# A minibinder against a DUF3823 domain-containing protein

The target is a DUF3823 domain-containing protein from Chitinophagaceae, and the binder is a 90-residue miniprotein. All interfaces here are computer models, and every effect on binding is predicted from them rather than measured.

Target sequence: MKLNYIIIISMLGLLSFTACTKYDNYEKPSMTLKGAITDSVTGQGLQTQLGDNGVRFRMRDLSYKASPTPWYFTCKQNGEFECAMVPAGTYNVTPLGPFIPLVLTDSNGDTTRNGSITVDINGSVTKNFTVVPFLVVTWIGKPVVNNDKTITVQFKVTRGTTDAAFQQECTNIYLYVNSSSFNVGDNNYDSRYTVAVNNPNDVLGQTLTVTTPALPYANTNYYLRAGARINYSVEGTNRYNYNEAIQVKVP

Starting design: SLKKIDKKLIKLDELAIKIGGLRISVNKYGPGFPYDQIDELKNVPKTDEDIFLLTLFIKDEEEKTEEKISKPMNEEELEKTIDELIKILE

The binder covers two regions of the target. Its first helix, first strand and the following loop lie against a largely polar surface, including target residues L50–N53, N187–R192, P216 and Y217. Its other strands and second helix meet the hydrophobic stretch near the target's N-terminus, around I8, M11, L14 and L15. Each step mutates one binder residue in the working design, the best so far.

## The end of helix 2

Step 1 is L89→K, and the variant is predicted to perform far worse against the target than the starting design. L89 packs against the target's M11, whereas with lysine the model cannot place the binder reliably. A charged group is probably a poor replacement for leucine beside this nonpolar side chain. L89 stays.

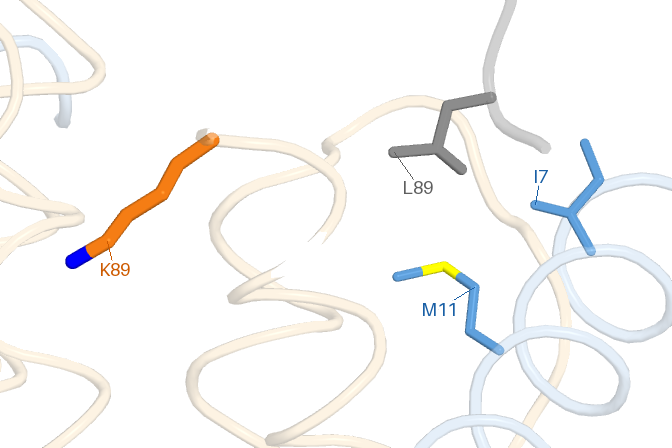
L89→K overlaid on the earlier pose near target I7 and M11, with the old side chain gray, the new one orange and target residues blue. These views use one predicted model apiece and draw its polar contacts as dashes; the text counts only contacts that most of the models share.

## Helix 1 beside target S191 and R192

In step 2, D6→A seems to diminish predicted affinity. D6 hydrogen-bonds to the target's S191 and rests against both S191 and R192. Alanine has no side-chain group to make that bond, and the variant's binding position is uncertain. The mutation is dropped.

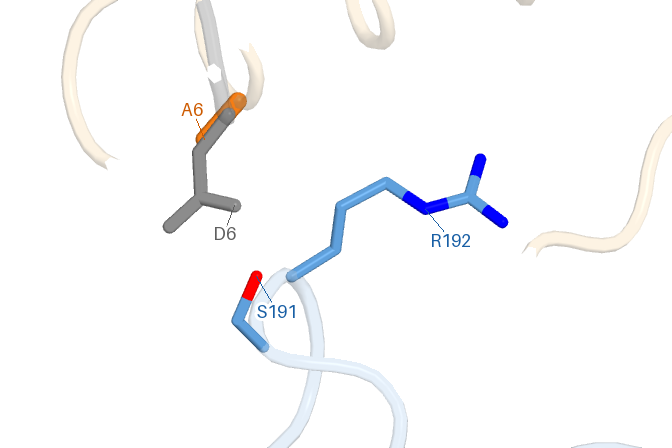
D6→A with target S191 and R192.

Step 3 is D6→Q, and the modelled grip on the target loosens. Again no dependable pose emerges. Glutamine can hydrogen-bond, but it is longer than aspartate and uncharged. Together, the two substitutions suggest that a short, acidic side chain suits this spot beside the target's serine and arginine. D6 remains.

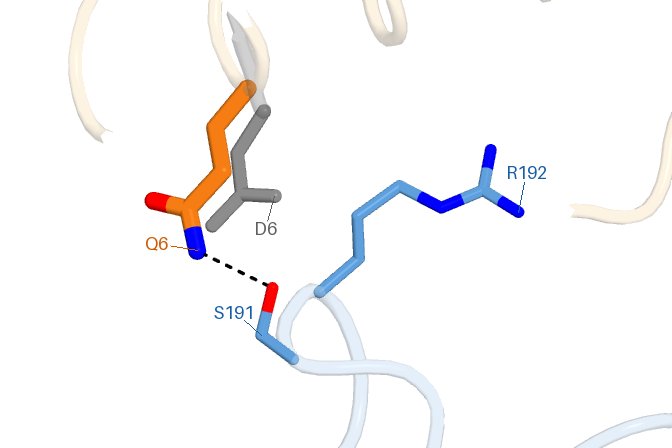
D6→Q with target S191 and R192.

Step 4, L9→Q, gives a variant predicted to perform far better than the working design. Glutamine lies against the target's R192 just as leucine does. Elsewhere, binder L2 gains contact with target S191, and binder I69 with target L12 and L15. The binder's S25 loses its hydrogen bond to target S179, while its K68 and I88 leave target L12 and L14, respectively. The interface shifts, but nothing at position 9 itself explains the gain. Q9 is carried forward.

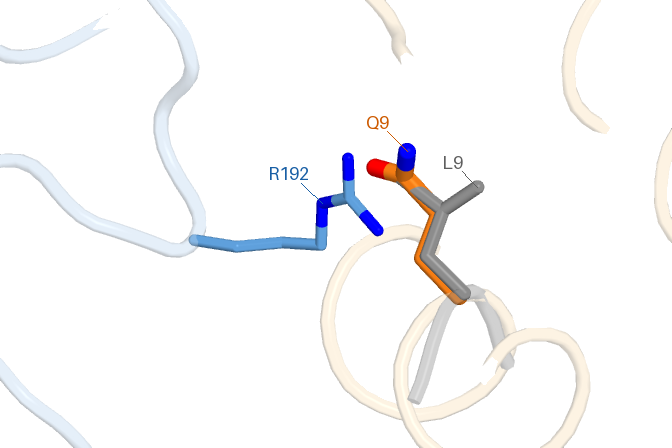
L9→Q with target R192.

## Strand 2 and the target's N-terminus

In step 5, I58→W appears to cut predicted affinity sharply. Isoleucine packs against the target's I8, and tryptophan reaches L3 and L12 as well. Other contacts form, including binder L22 with target L3 and binder E61 with target K2. However, binder L2 and D6 stop packing against target S191, and binder N27 loses its hydrogen bond to target N188. The bulky ring may gain local contact at the cost of the fit on the polar surface. I58 is kept.

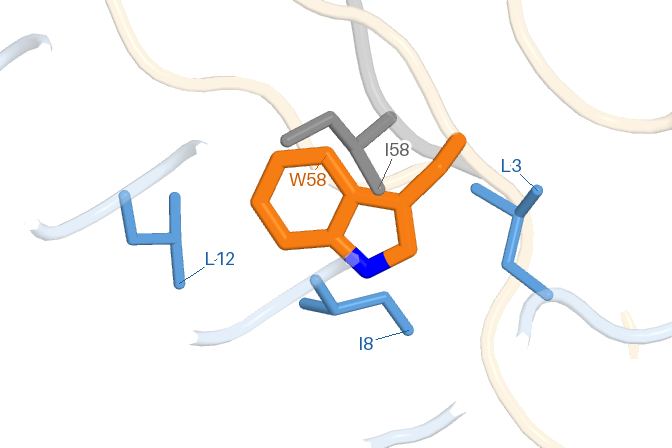
I58→W with target L3, I8 and L12.

## Strand 1 and helix 1 on the polar surface

With S25→V in step 6, the predicted grip tightens. By now serine only grazes the target's S179 and R192, and valine is similarly distant from these and S180. Binder Q9 gains a hydrogen bond to target R192, while binder L22, R23 and L54 lose their packing against target M11, T220 and L15, respectively. Valine favors strand conformations, so it may steady the binder's first strand at little cost, since the serine's hydrogen bond is already gone. V25 joins the working design.

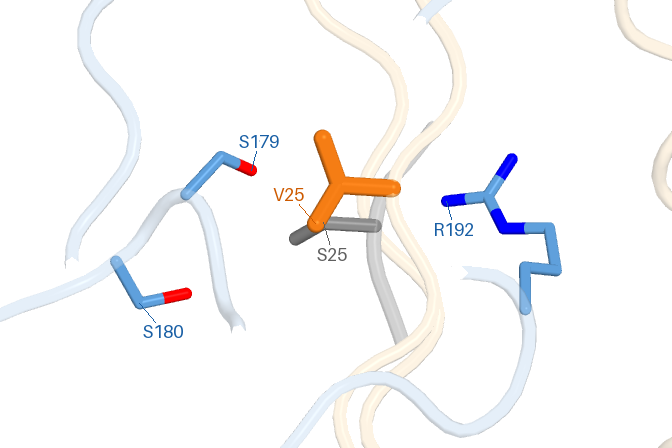
S25→V with target S179, S180 and R192.

Step 7 is K28→E, which is predicted to perform much worse than the working design. Both residues pack against the target's Y189 and pair with it backbone to backbone, but glutamate lacks lysine's additional hydrogen bond to that residue. Losing a donor and reversing the charge probably account for the drop. K28 stays.

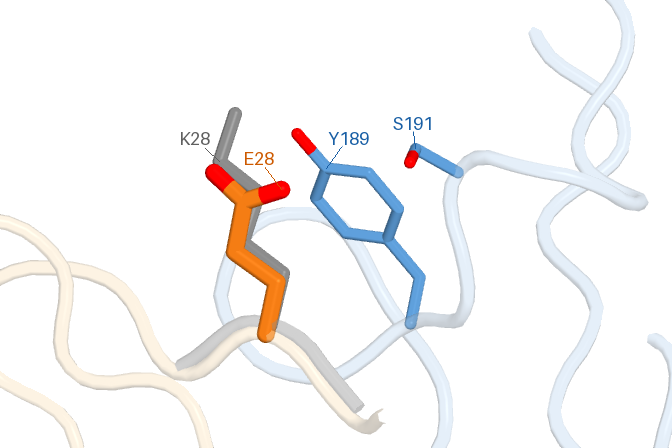
K28→E with target Y189 and S191.

In step 8, Q9→L restores the original residue and seems to enhance predicted affinity. Leucine keeps the packing against target R192 but gives up glutamine's hydrogen bond, and binder F33 gains contact with target N183. This reverses the preference seen in step 4, now with V25 present. The best residue here may depend on its surroundings, though the contacts do not show why. L9 returns to the working design.

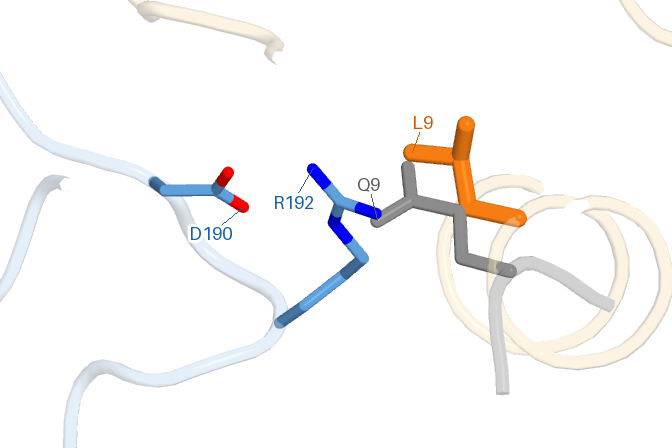
Q9→L with target D190 and R192.

## The loop after strand 1

Step 9, F33→L, loosens the modelled grip. Phenylalanine lies against the target's N183, N187 and N188, while leucine merely brushes N183 and N187. A broad, flat ring likely covers these asparagines in a way that a smaller, branched side chain cannot. F33 is retained.

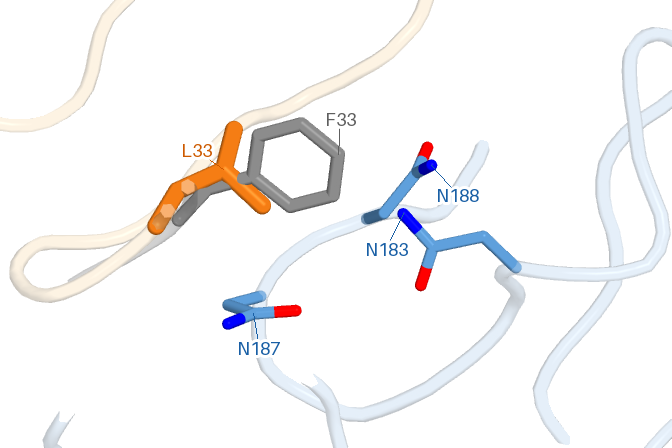
F33→L with target N183, N187 and N188.

## Helix 2 and strand 2 along the hydrophobic stretch

In step 10, the I88→K variant is predicted to perform on par with the working design. Isoleucine makes only glancing contact with the target's I7, S10 and L14, and lysine only with I7. Position 88 appears peripheral enough to tolerate a charge, unlike its neighbor in step 1. With no clear gain, I88 stays.

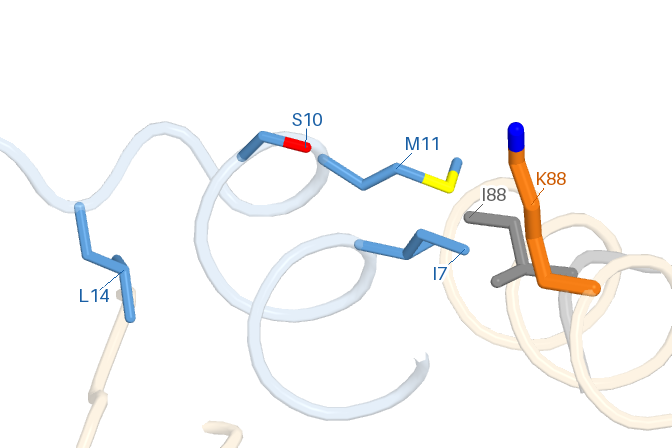
I88→K with target I7, S10, M11 and L14.

Step 11, I58→S, seems to lower predicted affinity greatly. In the working design, isoleucine just skims the target's L3, I8 and M11, and serine skims only I9. Further away, the hydrogen bond from binder N27 to target N188 disappears, as does packing of binder I69 on target L12 and binder K71 on target L15. Since tryptophan also fares badly, a medium-sized hydrophobic residue may be needed to support the strand and position its neighbors. I58 remains.

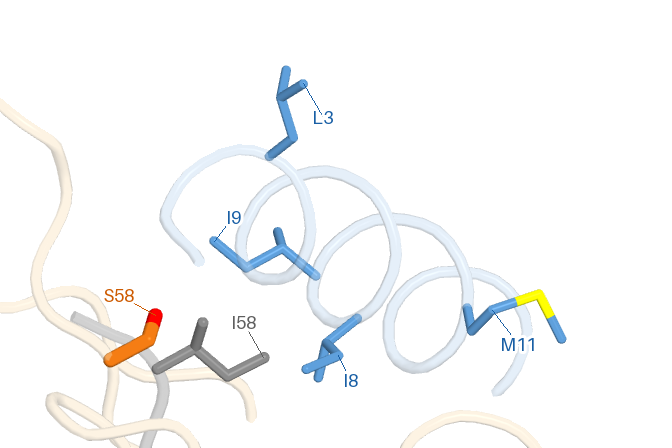
I58→S with target L3, I8, I9 and M11.

## The loop beside target D52

With G32→K in step 12, the predicted grip loosens drastically. G32 forms a backbone-to-backbone hydrogen bond with the target's D52, and the lysine variant has no trustworthy pose. Although lysine could in principle pair with aspartate, the loop probably needs glycine's small size or backbone freedom. The mutation is discarded.

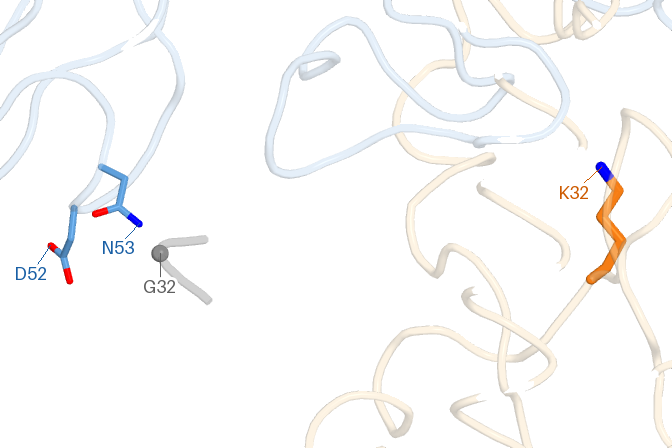
G32→K overlaid on the earlier pose near target D52 and N53.

## Helix 1 and strand 1 near target Y217

Step 13 is K18→F, and the variant is predicted to perform far worse than the working design. K18 has no persistent contact with the target, yet with phenylalanine the model no longer settles on a binding position. The contacts offer no explanation, though an effect on the binder's own fold is possible. K18 is kept.

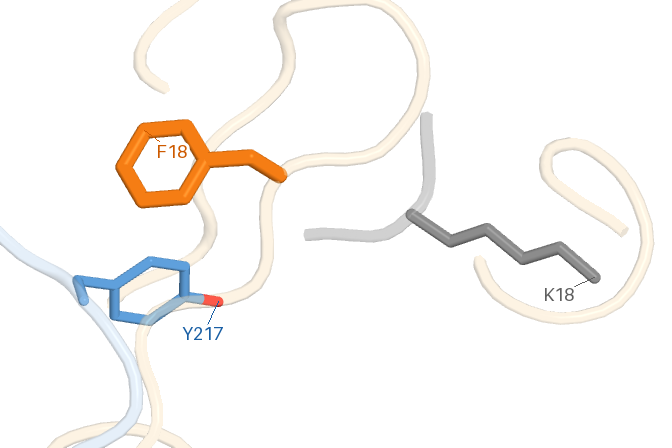
K18→F overlaid on the earlier pose near target Y217.

In step 14, I24→S appears to weaken predicted affinity severely. I24 makes backbone hydrogen bonds to the target's R192 and Y217, while the serine variant cannot be placed with confidence. Serine has the same backbone groups, so isoleucine's branched, nonpolar side chain probably helps hold them in position. I24 stays.

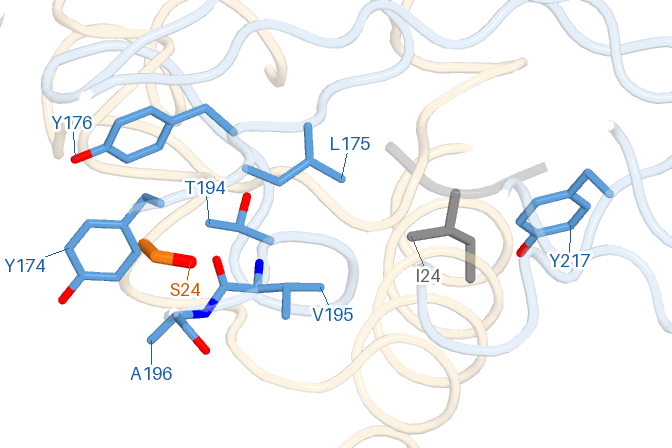
I24→S overlaid on the earlier pose near target Y174, L175, Y176, T194, V195, A196 and Y217.

## The resulting design

The best design overall is the one from step 8. It has a confidently modelled interface and is predicted to bind far better than the start. Because position 9 returns to leucine, its only net mutation is S25→V.

Final design: SLKKIDKKLIKLDELAIKIGGLRIVVNKYGPGFPYDQIDELKNVPKTDEDIFLLTLFIKDEEEKTEEKISKPMNEEELEKTIDELIKILE

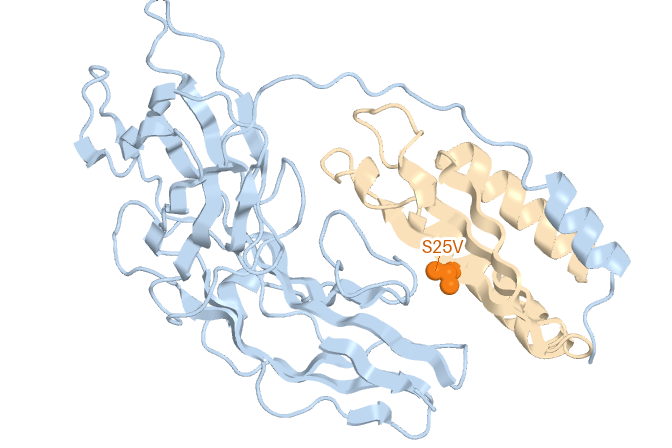
The final complex, with the target pale blue, the binder pale orange and the side chain that differs from the start as orange spheres.

## What this target wants

On the polar surface, the predictions favor a binder with a short acid at position 6 beside target S191 and R192, and lysine at 28 against target Y189. They favor isoleucine at 24 and valine at 25 in the first strand, then glycine at 32 and an aromatic ring at 33 in the loop. Position 9 packs against target R192, with leucine preferred once V25 is present. Binder D13 also forms a salt bridge with that arginine, and binder I17 packs against target P216 and Y217, though neither is mutated here.

Along the target's hydrophobic stretch, the predictions favor medium-sized nonpolar side chains. Binder L22, L56, I69 and L85 supply packing in the final model. I58 and L89 are worth keeping even without firm final contacts, while position 88 tolerates lysine.

The changes to avoid are removing the acid at 6, reversing the charge at 28, adding a side chain at 32 and shrinking the ring at 33. The predictions also disfavor serine at 24 or 58, a bulky aromatic at 18 or 58, and lysine at 89.